Interviewer: How does a small helical binder grip a patch of strands and loops where greasy side chains, charges and exposed backbone lie side by side? The target is the membrane fusion protein subunit of an RND-family efflux transporter from Spirochaetota.

Target: MKHNRVMIVLMGAILITSCGQASKNKEQKSSKTDRQNQTTVFAVATTKAVKGQIRDYMALSGDIVASSTVDAYSDVAGKISKLFVSVGQRVQKDEPLAEVDPSRPGMTFNPGIVKAPITGTVVALPAQLGMTISQSVTVARLAGSGTLEVRTYVAERFISKMKVGLPVELTLDAFPGKVFYGQVRELSPTVDPASRTMEVRITVKNESNILKPGLFAKVKIITEEKTGVVKIPATAIVRRYGEQYVFTVETDPQDPARTIAKKRVVTAGILIDDQVEIRNGIEAGAEVVLRGQSLLEDGVQVRVVDTTAPLKTTY

Starting minibinder: DEEIFKEAVKEFEPFLAELERKGYNAHQSDEYYYDEAMKFRKKYKSEKIDKQIFIMFFRWLNLQ

Structure prediction before any mutation:
């Protein structure tokens, strides 16, 4: 079952006390009742429409991985006599990782030092204290600290939104308040049949070297950006009788002392983060109703009781 | 252990049922998945389980 049914806001009937009077009196009563209904003043909260930036994105999750790894080997065969590092430890190129004792019964040799082949983080340490190794056995595996990627997965139905070079923002629970930046680097040519996803790889800027392989991240892939567009809070949109509109607060053209709500049919664009692009129907600077609109009809008198700061002009 | 794997799968199924019951869109569902996946990573510490709940979530999401 599709999850795109819009809850139709039931237009609240203005509380009307019906009168059971005979039909012969209809002509004399109707104008007085209509005038009293039109004097009702509704309280509203408003904001101003702004011209600014809006962007659409896909919210995903992904794993931070090393884009490349390098194995450290011993130059000599022997037994691991010391380990100087553990998994997760950051090391510099040439930093000692392990000591290998090549001595045999009756022969004493200088120990071999296994050094880090690159600056990076130890991601695997197959070598164990006392283990006999050869020169072909991986002692440790390092991931370069400046070559991180994020692996994320896009559901098959959204593949058409993905392009190489799209801007990416990352956030992690481990680093609250910090945003990391990257770009889509590679799209998998195939869809994984088990999950029905396309793998997407993202380059990540790691200028402070605080990101590590194995971290799990929230990923925003920016799929569309617009500038110079009119936008409002999404809560200002009203949908009734198959129409999509906002109420603007304006002076009554027939009575300059009255402030009225004016129905403005709109064409919406990007909807993201409780903001909506308005392609047609209102201009920047329009005062739009945010709260109280459920009671309004076109032309009713309003009083502004609260004003909310406009949306940021940036996204 | 196969018992732990089966336990994790059973623990994850109600999460998907709750998303479906609430009618969450794909954007909302991905945010909830991140938090739930973090709980499973902390509890089970298993790449096999992490992969399984990933498959379960995205197959469900593709049907929405």
């Amino acid at each position: 079952m599709k999850h795109n049914r819009v809850m139709i806001v039931l237009m609240g009937a203005i509380l009307i006390t019906s009168c059971g009077q005979a039909s012969k009196n209809k002509e004399q009563k109707s104008s007085k009742t209509d005038r009293q209904n039109q004097t009702t003043v509704f309280a509203v909260a408003t904001t101003k429409a702004v011209k600014g930036q809006i962007r659409d994105y896909m919210a995903l999750s992904g794993d931070i991985v090393a884009s490349s790894t390098v194995d450290a080997y011993s130059d000599v065969a022997g037994k691991i006599s010391k380990l100087f590092v553990s998994v997760g430890q950051r090391v510099q190129k040439d930093e000692p990782l392990a000591e290998v004792d090549p001595s045999r019964p009756g022969m004493t040799f200088n120990p071999g030092i296994v050094k880090a082949p690159i600056t990076g983080t130890v991601v695997a340490l197959p070598a164990q204290l006392g283990m006999t190794i050869s020169q072909s056995v991986t002692v440790a595996r390092l991931a370069g600290s400046g070559t991180l990627e994020v692996r994320t997965y896009v559901a098959e139905r959204f593949i058409s939104k993905m392009k190489v070079g799209l801007p990416v923002e990352l956030t992690l629970d481990a680093f609250p308040g910090k945003v990391f930046y990257g770009q889509v680097r590679e799209l998998s040519p195939t869809v994984d049949p088990a999950s029905r996803t396309m793998e997407v790889r993202i380059t990540v800027k790691n200028e402070s070297n605080i990101l590590k392989p194995g971290l799990f991240a929230k990923v925003k892939i920016i799929t569309e950006e617009k500038t110079g567009v009119v936008k409002i809070p999404a809560t200002a949109i009203v949908r009734r009788y198959g129409e999509q509109y906002v109420f603007t607060v304006e002076t009554d053209p027939q009575d300059p002392a009255r402030t009225i709500a004016k129905k403005r049919v709109v064409t919406a664009g990007i909807l993201i983060d409780d903001q909506v692009e308005i392609r047609n129907g209102i201009e920047a600077g329009a005062e739009v109703v945010l709260r109280g609109q459920s009671l309004l009809e076109d032309g009713v008198q309003v009083r502004v009781v609260d004003t909310t700061a406009p949306l940021k002009t940036t996204y | 252990d196969e018992e732990i794997f089966k336990e994790a799968v059973k623990e994850f199924e109600p999460f998907l049922a709750e998303l479906e019951r609430k009618g969450y869109n794909a954007h909302q569902s991905d945010e909830y998945y991140y938090d739930e996946a973090m709980k499973f990573r902390k509890k089970y510490k298993s790449e096999k389980i992490d992969k399984q709940i990933f498959i379960m979530f995205f197959r469900w999401l593709n049907l929405q």

Designer: It must cover the nonpolar surface while replacing the water it strips from polar groups. All structures and binding effects here are computed from modelled interfaces, not measured.

Interviewer: What does His27Asp/Asp30Val do in the binder's second helix?

Designer: Predicted affinity decreases. His27 originally rests against target Tyr57 and Ala59, and Asp30 against Ala59. The candidate has no reliable placement, so its contacts cannot tell us which swap is responsible.

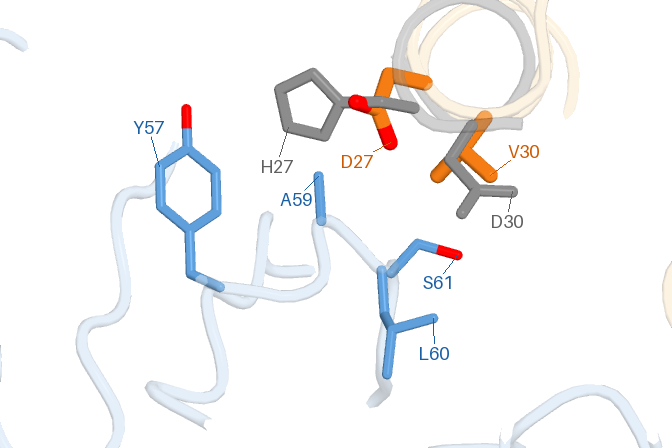
His27Asp/Asp30Val near target Tyr57 and Ala59, with old side chains gray, new ones orange and target residues blue. These views use one predicted model apiece and draw its polar contacts as dashes; the text goes by what most predictions agree on, which may be fewer bonds.

Interviewer: And Arg41Leu, further along that helix?

Designer: It is predicted to destabilize the complex. Arg41 forms a salt bridge with target Asp63 and leans on target Phe216. Leucine's position is uncertain, but it cannot pair with an acid, a likely reason.

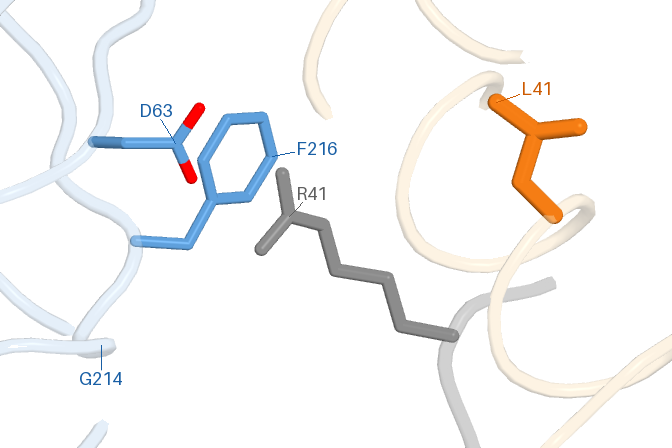
Arg41Leu overlaid on the earlier pose, near target Asp63 and Phe216.

Interviewer: What about Arg41Lys/Ile55Glu?

Designer: Predicted binding is reduced, and no clear pose emerges. Lysine keeps the charge with less reach, while glutamate puts an acid where Ile55, in the third helix, meets target Ala194. Either could be costly.

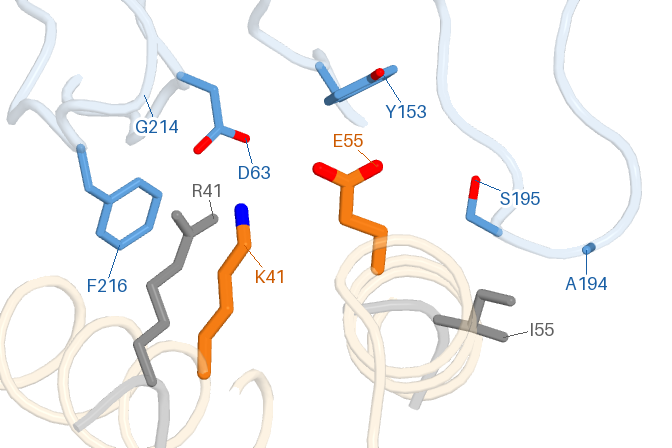
Arg41Lys/Ile55Glu overlaid on the earlier pose, near target Asp63 and Ala194.

Interviewer: How does Ile55Lys/Asn62Gln fare?

Designer: The modelled interaction gets weaker, with the docking unresolved. Binder Asn62 hydrogen-bonds to the target backbone at Glu156, Ser195 and Arg196. The longer glutamine may overshoot, though Ile55 is replaced too.

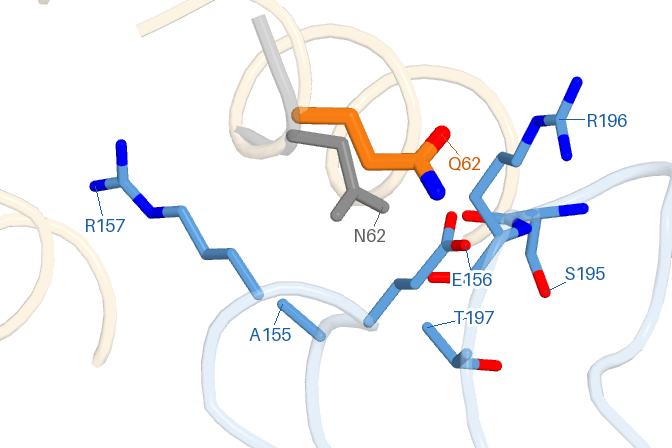
Asn62Gln overlaid on the earlier pose, near target Glu156, Ser195 and Arg196.

Interviewer: And Gly23Asn/Tyr34Lys?

Designer: That pair is predicted to be harmful. Gly23, in a binder loop, makes no lasting target contact. Tyr34 lies against target Ser61, Asp173 and Phe216 through Lys218, bonding to Phe216's backbone. Losing its ring may matter, but the candidate cannot be placed reliably.

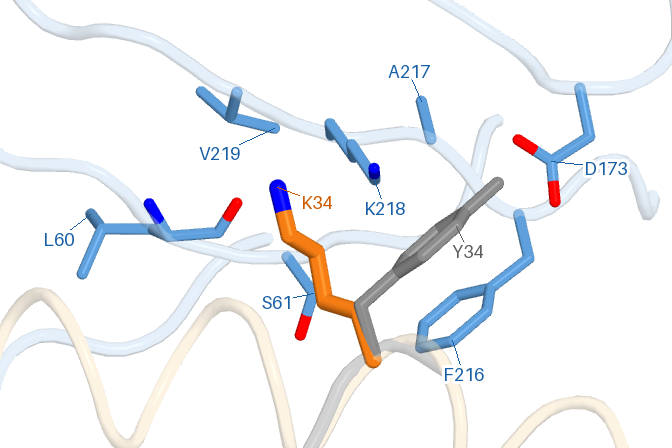
Tyr34Lys overlaid on the earlier pose, near target Ser61, Phe216 and Lys218.

Interviewer: What happens with Leu61Pro/Asn62Tyr?

Designer: Predicted affinity falls, without a dependable pose. Leu61 only grazes target Ala155 and Arg157, but proline may distort the helix, and tyrosine is unlikely to reproduce Asn62's hydrogen bonds.

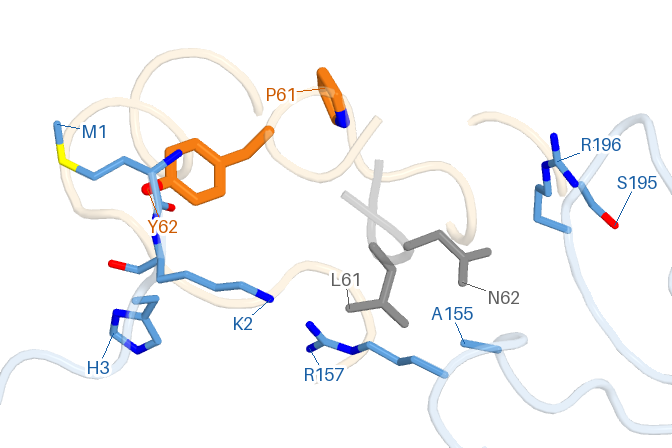
Leu61Pro/Asn62Tyr overlaid on the earlier pose, near target Ala155, Arg157 and Arg196.

Interviewer: What about Tyr34His?

Designer: Predicted binding is improved, and this replaces the starting sequence as the working design. Histidine gives up the bond to target Phe216's backbone and the Asp173 contact, but stays against Phe216 through Lys218 and hydrogen-bonds to Ser61. A smaller polar ring seems to suit this partly polar spot.

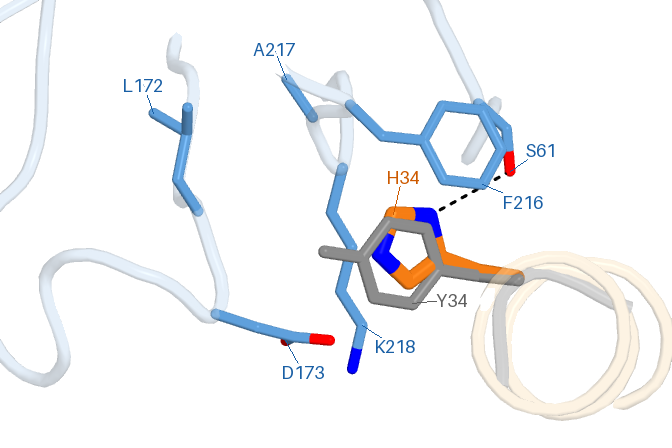
Tyr34His among target Ser61, Phe216, Ala217 and Lys218.

Interviewer: And Ile55Lys/Arg59Glu on that background?

Designer: Predicted affinity drops sharply, leaving no trustworthy pose. Ile55 touches target Ala194, and Arg59 bonds to the backbone of target Pro193 and Ala194. Glutamate may sit poorly beside those carbonyls, or lysine may spoil the packing.

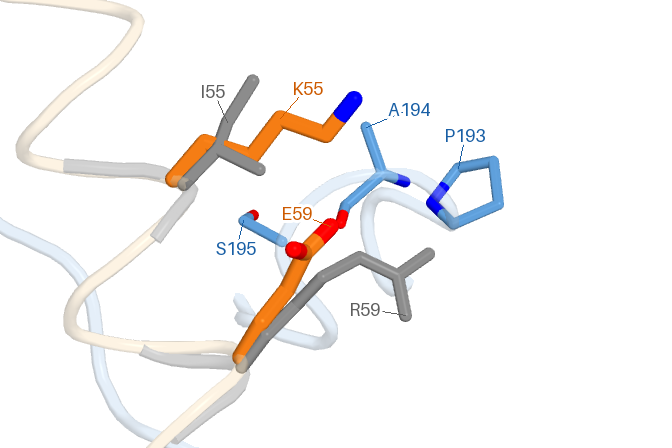
Ile55Lys/Arg59Glu overlaid on the earlier pose, near target Pro193 and Ala194.

Interviewer: How about His27Phe/Phe58Leu?

Designer: The modelled interaction gets much weaker, and its geometry is unclear. Phenylalanine cannot make the hydrogen bond His27 now has with target Tyr57, and leucine may cover target Ala155 and Thr197 less well than Phe58.

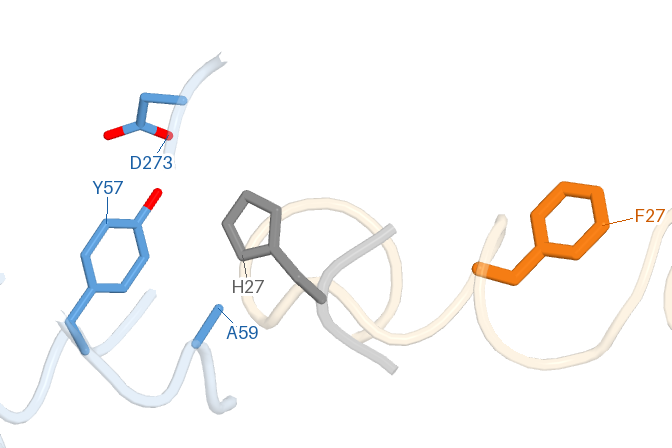
His27Phe overlaid on the earlier pose, near target Tyr57 and Ala59.

Interviewer: What does Phe54Tyr/Arg59Glu do?

Designer: It is predicted to destabilize the complex greatly, with no settled placement. Binder Phe54, against target Tyr153 and Ser195, gains a hydroxyl. Glutamate at 59 again looks suspect, but neither candidate isolates it.

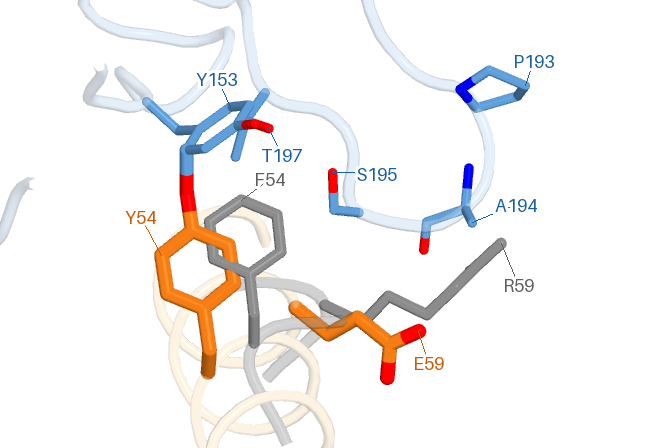
Phe54Tyr/Arg59Glu near target Tyr153, Ala194 and Ser195.

Interviewer: And His34Tyr/Ala37Leu?

Designer: Predicted binding is greatly reduced. Tyrosine undoes the earlier gain, and leucine may crowd target Phe216 where Ala37 fits. Without a credible pose, that crowding remains a guess.

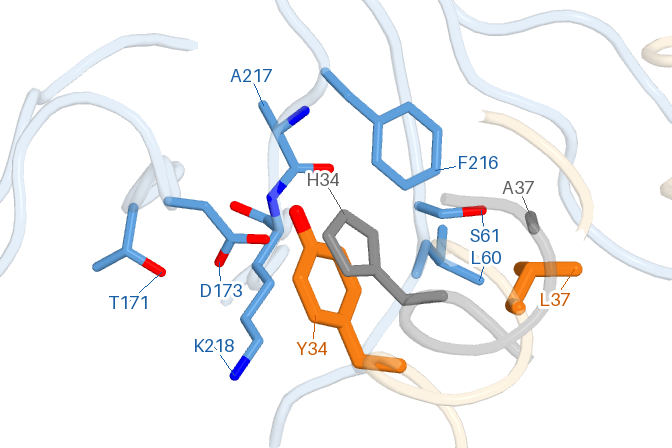
His34Tyr/Ala37Leu near target Ser61 and Phe216.

Interviewer: What about His27Arg/His34Asn?

Designer: Together they are predicted to be very harmful. Arginine may be too long beside target Tyr57, and asparagine may not match His34's fit between target Ser61 and Phe216. The new contacts are too uncertain to decide.

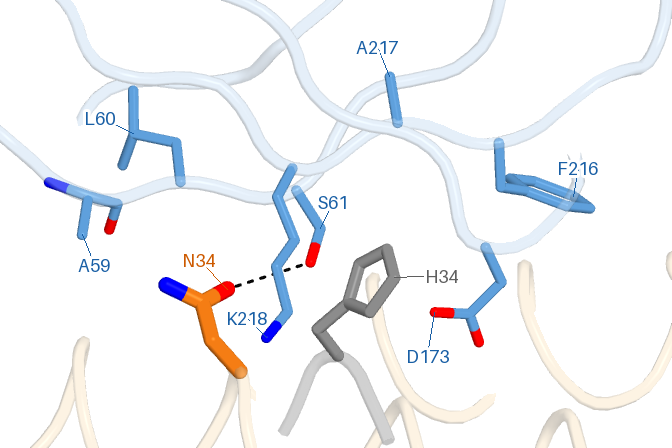
His34Asn near target Ser61, Phe216 and Lys218.

Interviewer: How does Asp30Ala/Leu63Asp fare?

Designer: Predicted affinity increases greatly, and both swaps join the working design. Ala30 keeps the contact with target Ala59 without pressing a charge against it. Leu63 has no steady partner, whereas the new binder Asp63 forms a salt bridge with target Arg196. Elsewhere, His27 reaches target Ile272, while Gln64 loses its backbone bond to target Arg157. Either swap could supply the gain.

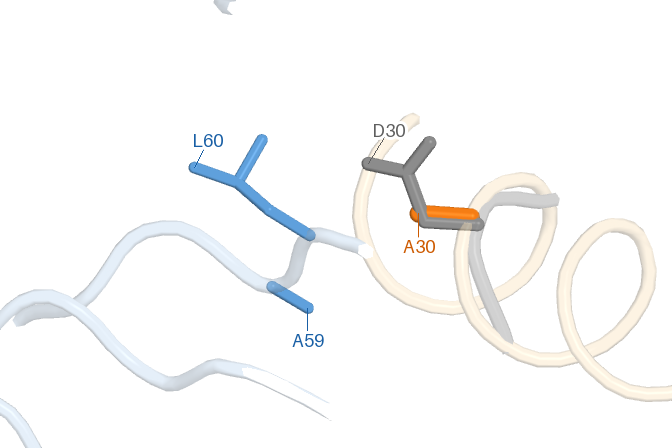
Asp30Ala beside target Ala59 and Leu60.

Interviewer: And His27Asn/Phe54Arg?

Designer: The modelled interaction gets stronger, so both carry forward. Asn27 loses target Ile272 but keeps the bond to Tyr57's backbone, adds one to Ala59's and touches Met58. Its amide, both donor and acceptor, plausibly suits an exposed strand. Arg54 stays on target Tyr153 and leaves Ser195, which binder Ile55 and Phe58 now cover. The credit cannot be divided.

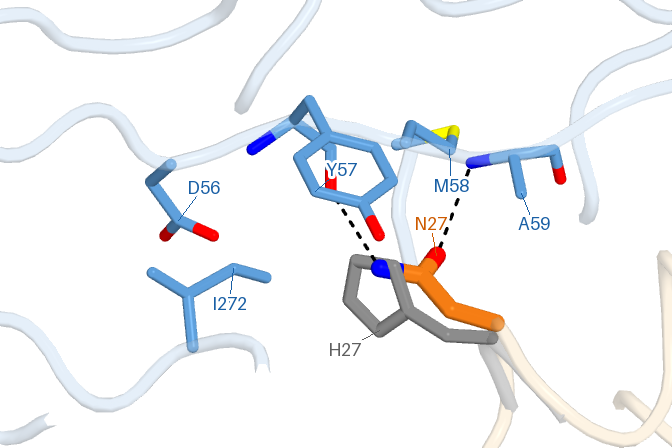
His27Asn along target Tyr57, Met58 and Ala59.

Interviewer: What happens with Arg41Ala/Asp63Ser in the binder?

Designer: There is a large decrease in predicted affinity. Ala41 still touches target Phe216 but loses the salt bridge to target Asp63, and binder Ser63 lets go of target Arg196. The lost charge pairs probably explain much of it, though binder Ala37 and Leu61 also shed contacts.

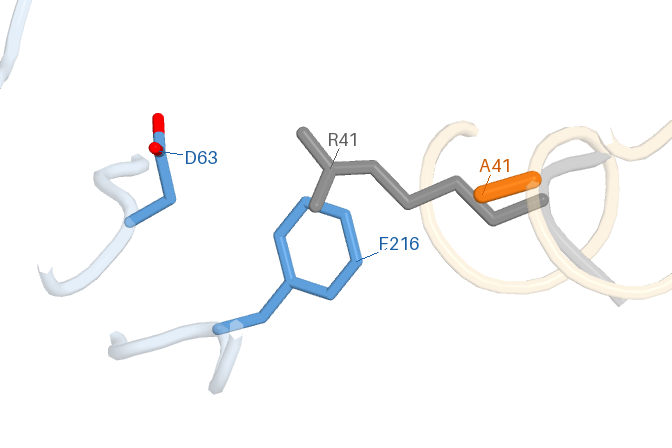
Arg41Ala near target Asp63 and Phe216.

Interviewer: And Arg59Ile?

Designer: Predicted binding is essentially unchanged, and the working design keeps arginine. Isoleucine merely brushes target Ala194 through Arg196, dropping Arg59's hydrogen bonds, so these appear dispensable. The Arg59Glu candidates therefore more likely suffer from the added acid or their accompanying swaps.

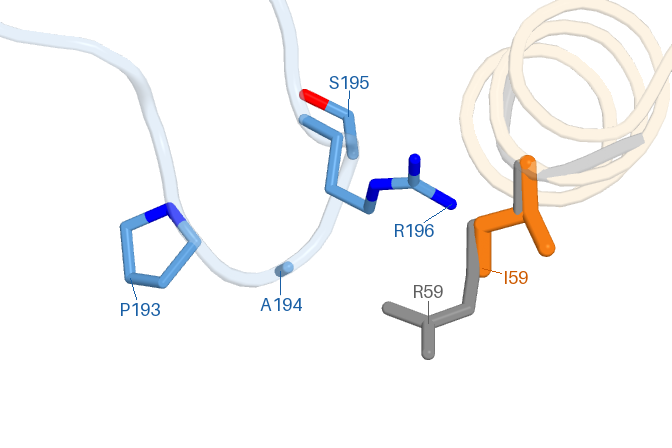
Arg59Ile near target Ala194, Ser195 and Arg196.

Interviewer: Which design ranks highest overall?

Designer: The one carrying His27Asn/Asp30Ala/Tyr34His/Phe54Arg/Leu63Asp, with predicted binding greatly improved over the start.

Its sequence: DEEIFKEAVKEFEPFLAELERKGYNANQSAEYYHDEAMKFRKKYKSEKIDKQIRIMFFRWLNDQ

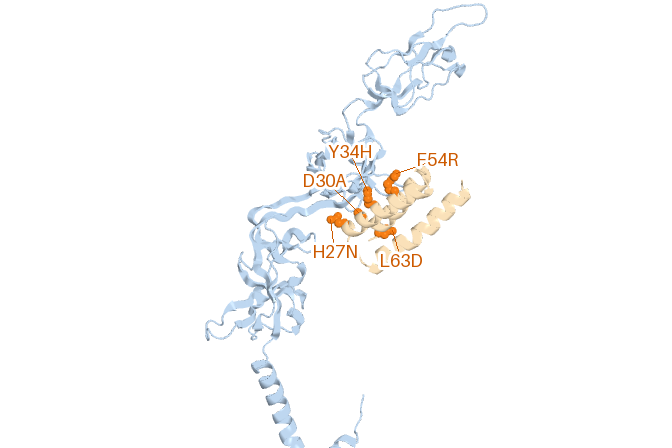
The whole final complex, with the target pale blue, the binder pale orange and side chains that differ from the start as orange spheres.

Interviewer: So what does this target want from a binder?

Designer: On the second helix, the predictions favor compact hydrogen-bonding side chains: Asn27 along the backbone of target Tyr57 and Ala59, and His34 beside target Ser61. They also favor small residues at 30 and 37, and Arg41 lying across target Phe216 to reach target Asp63.

On the third helix, they favor nonpolar packing from Ile55 and Phe58, Asn62's short amide against the target's loop backbone, and an acid at 63 facing target Arg196. Position 54 accommodates arginine, and 59 tolerates isoleucine.

They argue against leucine at 41. Less certainly, because the swaps come in pairs, they discourage charge at 55, acid at 59, proline at 61 and extra bulk at 37 or 62.